The target is a bacterial MoaD/ThiS family protein.

Target sequence: MMARVEVQLPSVFTPIVAGRLAFALEAESLRAAWQALRRERPEVGLHLFDENGELRRHVLCFHNDRNSRWLQGGDAPLRDGDTLLFMQAVSGG

Starting nanobody binder, numbered sequentially along the chain: DVQLQASGGGSVQAGGSLRLSCVASQNLPDDVAWGWYRQVPGSQRERVALIVLGNTIYAGSVEGRFTISRDNAKNSIYLQMNNLKPEDSAVYYCRADSPREYWGQGTQVTVSS

All structures and binding outcomes here are computed predictions, and none comes from an assay.

Problem: Round 1 makes G54->E and I57->W in the binder's CDR2 loop. How does this compare with the start?

Solution: Predicted affinity is higher, and this design becomes the running best. G54 has no stable partner, whereas E54 hydrogen-bonds to the backbone of target G92. W57 keeps the isoleucine's contacts with target strand residues L85 and M87, and its broad ring may cover them better. Either substitution could be responsible.

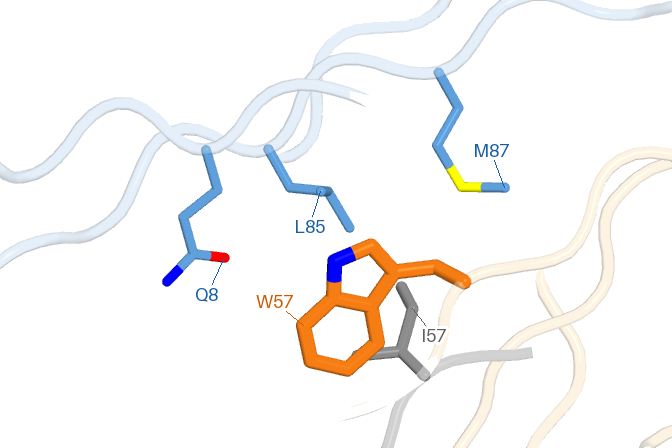
I57->W beside target Q8, L85 and M87, with the old side chain gray, the new one orange and target residues blue. Only one of the repeated predictions is pictured each time, with dashes for its possible hydrogen bonds; the discussion ignores those that don't recur across predictions.

Problem: What follows from D31->E in CDR1, with L53->A and E54->D in CDR2?

Solution: The prediction is about level, so the running best stays. Binder position 31 loses its salt bridge to target R69. However, A53 touches target A89 and V90, and D54 keeps the bond to G92 while meeting S91. These changes may offset one another.

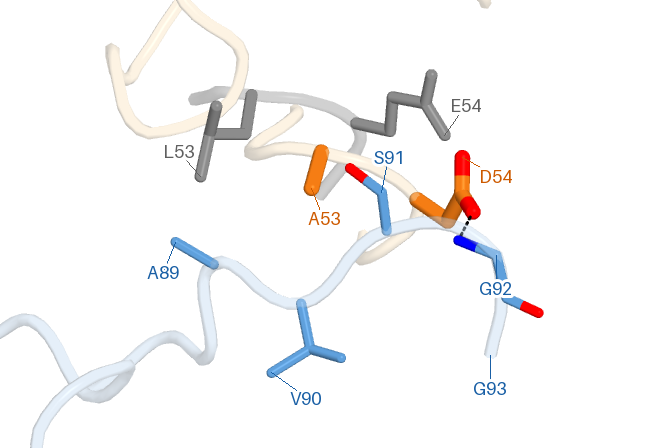
E54->D and L53->A with target A89, V90, S91, G92 and G93.

Problem: How does the binder fare with V52->P in CDR2, plus D97->G and S98->T in CDR3?

Solution: It falls far behind in the prediction and is discarded. No reliable pose emerges. In the running best, V52 rests on target L60 and M87, while D97 pairs with R66 and hydrogen-bonds to N67 and W70. Removing that carboxylate and constraining CDR2 with proline could each be costly.

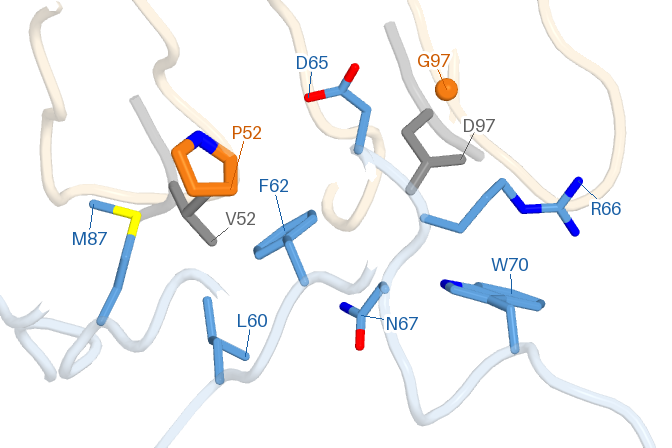
V52->P and D97->G with target L60, F62, D65, R66, N67, W70 and M87.

Problem: Round 4 combines S98->T and P99->F in CDR3. What happens?

Solution: The modelled interface improves, and both substitutions carry forward. S98 only grazes target W70, but T98 hydrogen-bonds through its backbone to R66 and W70. F99 retains the proline's contacts with those same residues. Branched threonine may settle the loop, although its effect is not isolated.

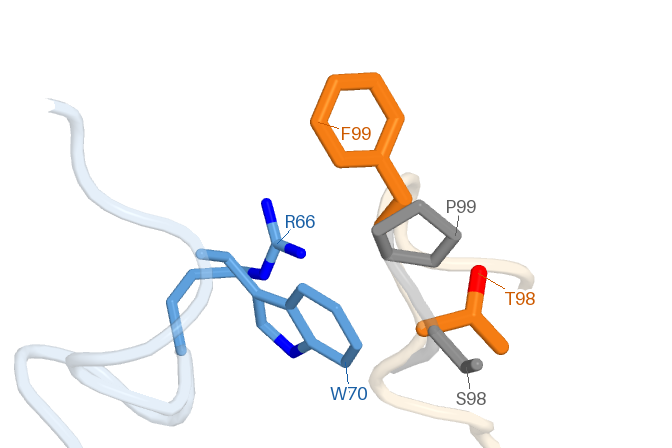
P99->F and S98->T beside target R66 and W70.

Problem: What is the effect of V52->A and T56->G in CDR2?

Solution: The pair is expected to reduce affinity sharply and is rejected. A52 hardly reaches target L60 and M87, which the valine rests against. Position 56 is marginal either way, but binder N55 loses its bond to the backbone of target V90. An underfilled hydrophobic contact and a looser loop are plausible causes.

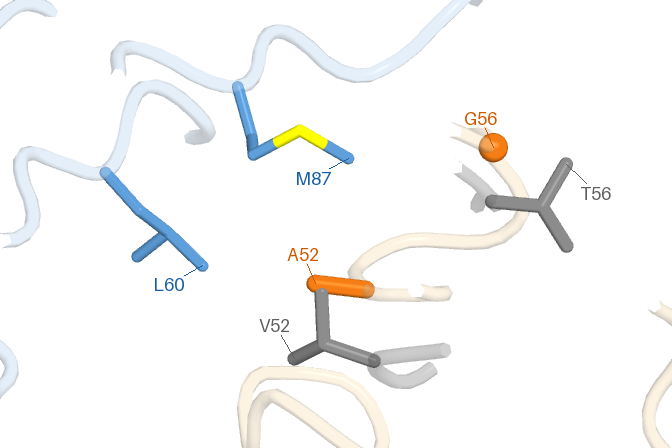
V52->A and T56->G with target L60 and M87.

Problem: How do N55->K in CDR2 and R100->S in CDR3 compare with the running best?

Solution: They are far inferior by the score, and neither is kept. N55 hydrogen-bonds to the backbone of target Q88 and V90, whereas K55 merely brushes that stretch. R100 has little contact to lose, so the likelier cause is the missing asparagine, whose short amide suits exposed backbone.

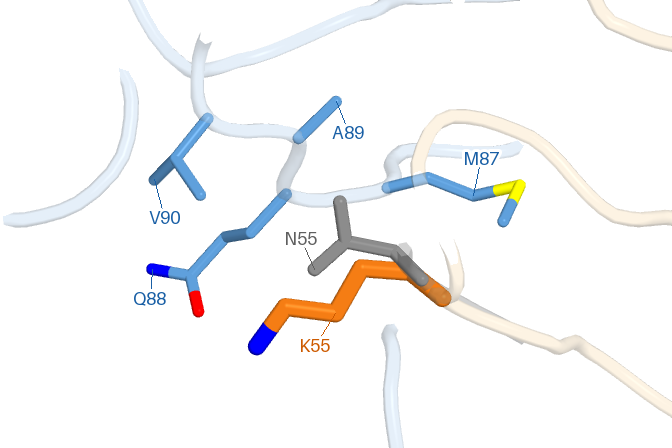
N55->K with target M87, Q88, A89 and V90.

Problem: Round 7 pairs L53->F in CDR2 with F99->P and E101->D in CDR3. Does the prediction move?

Solution: It is essentially unchanged, and the running best stands. F53 extends the leucine's contact from target A89 to V90 and S91. P99 still lies against target W70 but lacks the backbone bond to R66, and D101 loses the glutamate's contact with R66. Gains in one loop may cancel losses in the other.

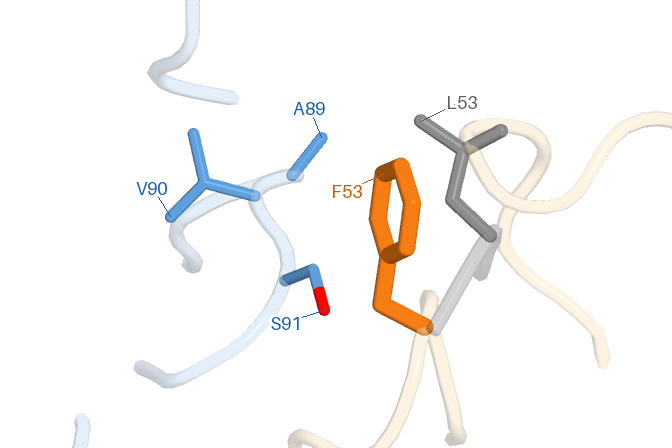
L53->F beside target A89, V90 and S91.

Problem: What do R95->K, F99->P and E101->D, all in CDR3, do together?

Solution: This design comes out ahead in the prediction and becomes the running best. K95 keeps the arginine's hydrogen bond to the backbone of target D65 but no longer presses against that residue. P99 preserves the contacts with target R66 and W70, and D101 touches R66, though close to the like charge of D65. Comparison with round 7 hints that the slimmer lysine helps, but those designs also differ at position 53.

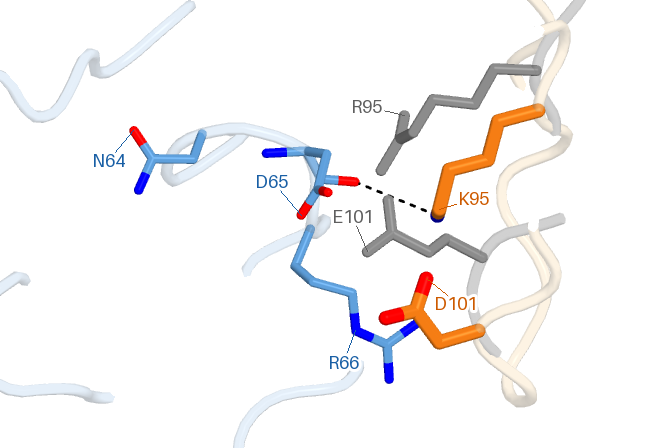
R95->K and E101->D with target N64, D65 and R66.

Problem: What results from L50->F and V52->E in CDR2, with D101->P in CDR3?

Solution: The modelled interface deteriorates badly, so all are dropped. The binder shifts, and E52 meets target F62 in place of the valine's partners L60, M87 and A89. F50 adds target L85, while P101 loses R66. A charge on this hydrophobic surface is probably unfavorable, and the larger ring may also displace the loop.

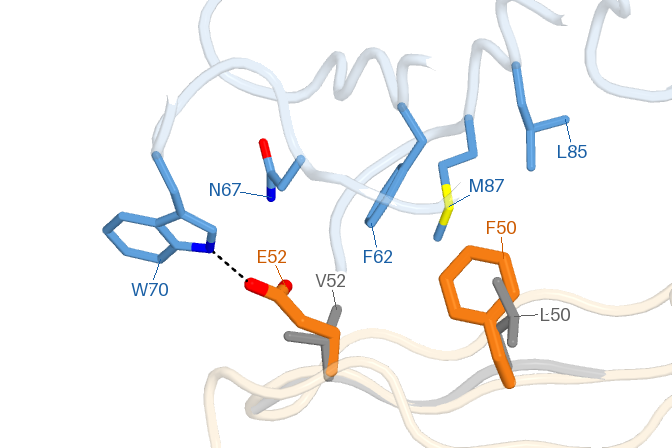
V52->E and L50->F with target F62, N67, W70, L85 and M87, the old binder overlaid on the new pose.

Problem: Round 10 introduces L50->I in CDR2 and P99->V in CDR3. How do they fare?

Solution: Predicted affinity is lower, and the running best remains. I50 keeps target M87 but loses F62. V99 still touches target W70, without the backbone bond to R66. Either loss might matter, and these contacts alone cannot say which.

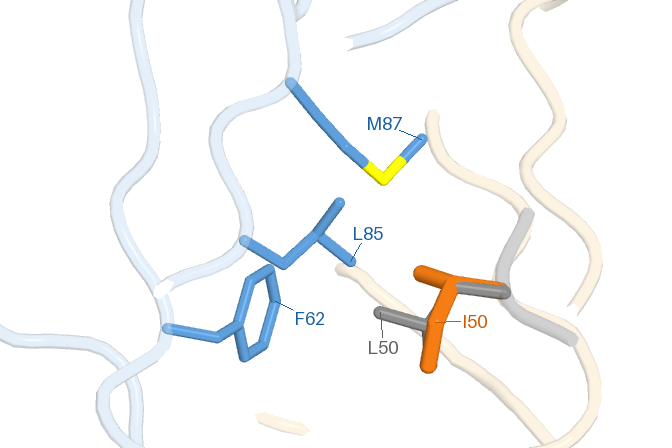
L50->I with target F62, L85 and M87.

Problem: What happens with T56->N in CDR2, plus D97->Y and D101->E in CDR3?

Solution: The design is much inferior by the score and is set aside. Y97 touches target F62 but loses the aspartate's hydrogen bonds to N67 and W70. Binder T98 and P99 also lose their backbone bonds to target R66, which E101 scarcely reaches. N56 remains peripheral. The bulky tyrosine may unseat CDR3.

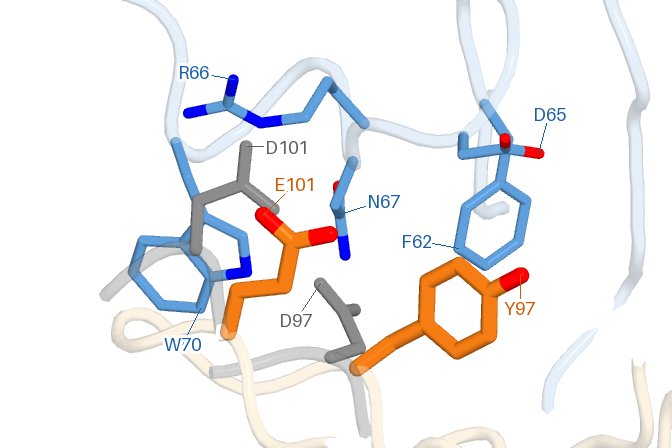
D97->Y and D101->E with target F62, D65, R66, N67 and W70.

Problem: How does the binder respond to L53->N in CDR2 and D101->P in CDR3?

Solution: It comes out behind in the prediction, and neither substitution stays. N53 only skims target A89 and V90, against which the leucine sits, while P101 keeps contact with R66. Salt bridges gained by binder D31 and D97 apparently do not compensate. A polar amide probably suits those nonpolar partners poorly.

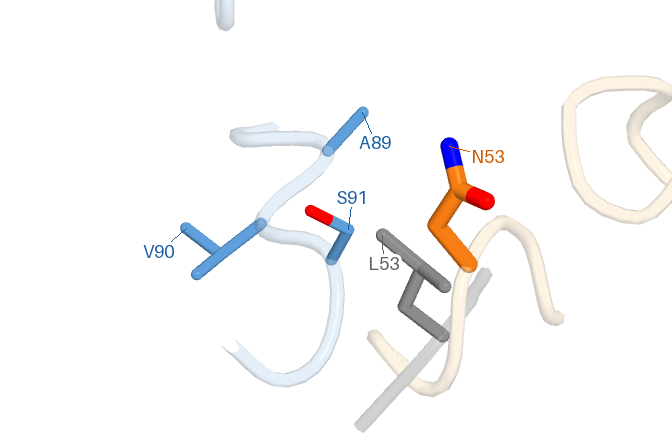
L53->N beside target A89, V90 and S91.

Problem: Round 13 places aromatics in CDR2 and CDR3 through V52->F and D97->W. What is the outcome?

Solution: Predicted affinity is far lower, and both are discarded. With no trustworthy pose, the new contacts are unknown. The rings may be too large for the valine's site on target L60, M87 and A89 and the aspartate's site beside N67 and W70.

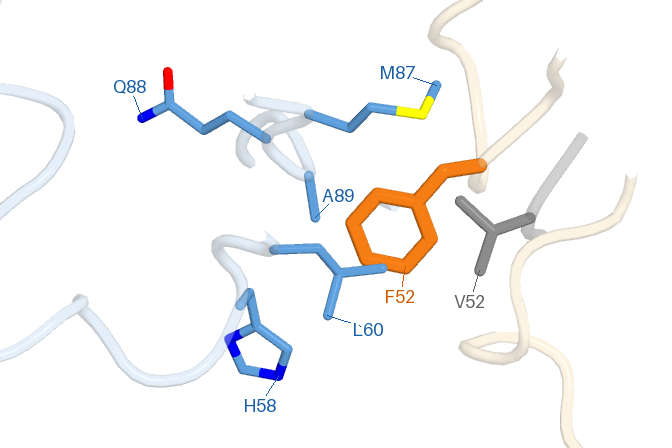
V52->F with target H58, L60, M87, Q88 and A89.

Problem: What do T98->H and P99->F do in CDR3?

Solution: The modelled interface deteriorates greatly, leaving the running best in place. H98 makes no lasting contact, and F99 touches only target W70, so both positions lose their backbone bonds to R66. F99 forms that bond alongside threonine in round 4, which casts suspicion on histidine, although positions 95 and 101 also differ.

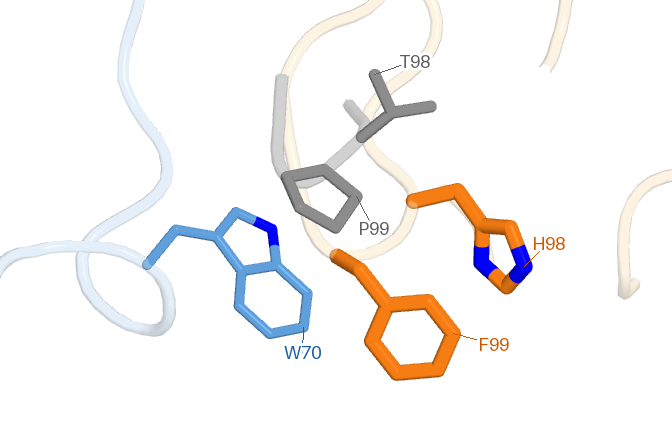
P99->F and T98->H beside target W70.

Problem: How does L53->A in CDR2 fare alongside K95->R in CDR3?

Solution: The combination is expected to reduce affinity greatly and is not kept. A53 holds target A89 but loses V90, and binder N55 loses its bond to the V90 backbone. R95 again presses against target D65. Both residues appear in the level result of round 2, so the size of this drop probably depends on the surrounding sequence.

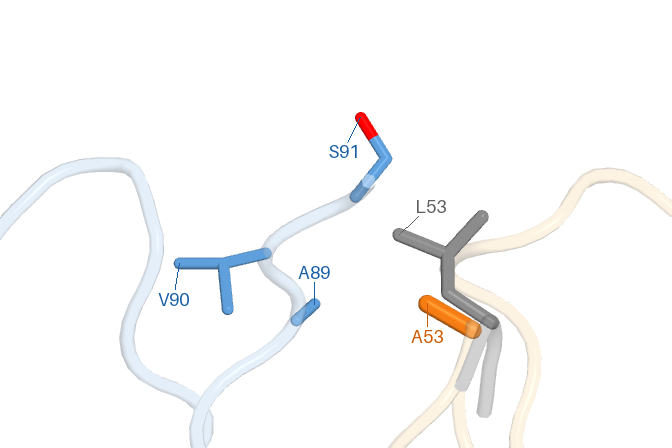
L53->A with target A89, V90 and S91.

Problem: Round 16 makes L50->T and L53->F in CDR2. How does it compare?

Solution: It is superior by the score and becomes the running best. F53 spreads across target A89, V90 and now S91. T50 keeps target M87 and gives up F62, which binder framework residue R47 now touches. The smaller threonine may leave room for R47, and the ring may cover the target loop better. Since F53 also features in the level round 7, it cannot take sole credit.

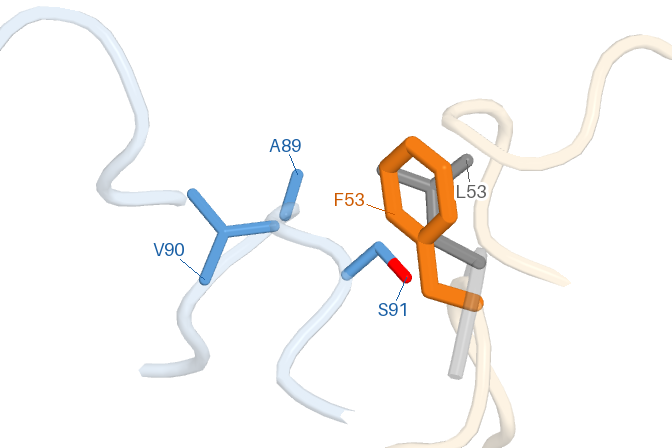
L53->F with target A89, V90 and S91.

Problem: What follows from replacing charges with amides through E54->N in CDR2 and K95->N and D101->Q in CDR3?

Solution: Predicted affinity is lower, so none is retained. N54 loses the glutamate's hydrogen bonds to target S91 and the G93 backbone, perhaps because it is shorter and uncharged. N95 hardly touches target D65, while Q101 hydrogen-bonds to it. Removing the like-charge pairings at binder positions 95 and 101 seemingly fails to offset the losses.

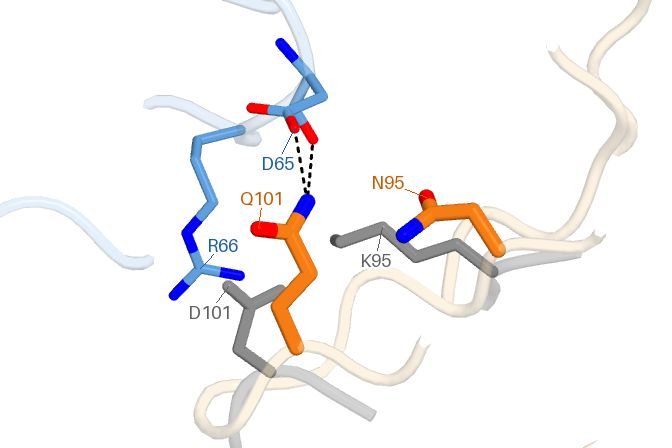
D101->Q and K95->N with target D65 and R66.

Problem: What is the effect of D31->K in CDR1 and D97->E in CDR3?

Solution: The design falls behind in the prediction and is dropped. Position 31 only brushes target A89 with either charge. E97 keeps target F62 but loses the hydrogen bonds to N67 and W70, and binder P99 loses its bond to R66. Because the charge at 97 is preserved, side-chain length appears to matter.

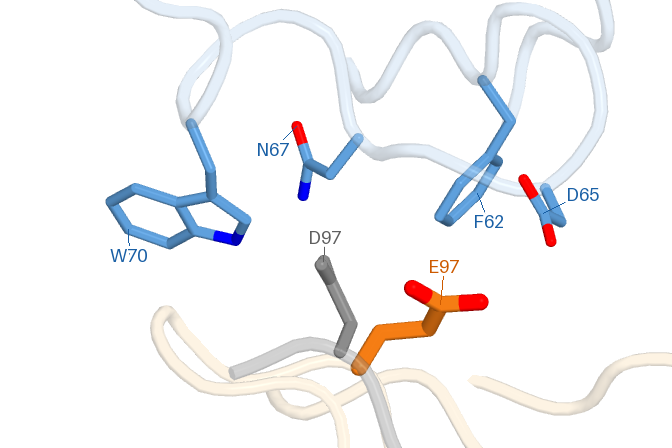
D97->E with target F62, D65, N67 and W70.

Problem: How do the conservative substitutions V52->I in CDR2 and D101->E in CDR3 fare?

Solution: The modelled interface deteriorates severely, and the running best holds. The binder shifts, with I52 touching target F62 and M87 but leaving L60 and A89. E101 barely reaches target R66, and binder T50 loses M87. Even one extra carbon may be too much at either position.

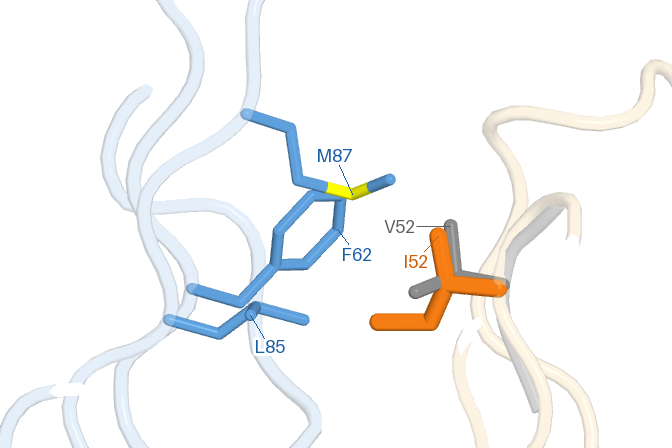
V52->I with target F62, L85 and M87, the old binder overlaid on the new pose.

The best design overall comes from round 16. It carries L50->T, L53->F, G54->E, I57->W, R95->K, S98->T and E101->D, and is far ahead of the start in the prediction, with a confidently modelled interface.

Its sequence is: DVQLQASGGGSVQAGGSLRLSCVASQNLPDDVAWGWYRQVPGSQRERVATIVFENTWYAGSVEGRFTISRDNAKNSIYLQMNNLKPEDSAVYYCKADTPRDYWGQGTQVTVSS

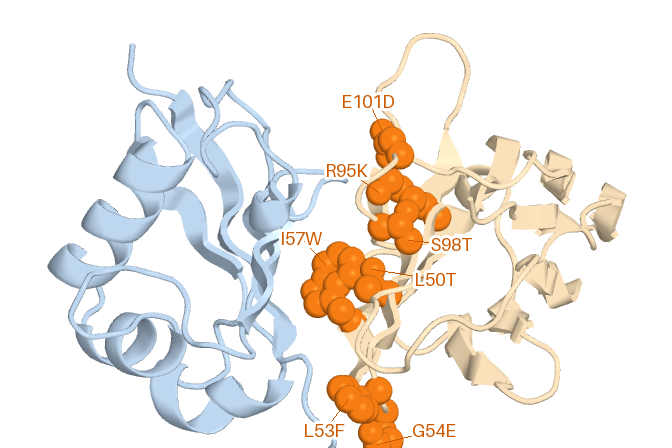
The whole final complex, with the target pale blue, the binder pale orange and side chains that differ from the start as orange spheres.

On the target's hydrophobic strands, formed by L60, F62, L85 and M87, the predictions favor a snug valine at binder position 52, flanked by T50 and the broad ring of W57. Along the target's tail from Q88 to G93, they favor a large nonpolar residue such as F53, with N55 and E54 supplying hydrogen bonds. At the target's D65 to W70 segment, they favor the short carboxylate of D97, a backbone able to bond to R66, as in T98 followed by P99, and the pairing of K95 with D101.

The predictions argue against replacing V52 or D97, since every design that does so falls behind. They also disfavor designs with a polar residue at 53, lysine at 55 or histidine at 98. Each substitution is tested alongside others, so these preferences remain inferences, but side-chain fit and hydrogen-bond geometry appear to count for more than added salt bridges.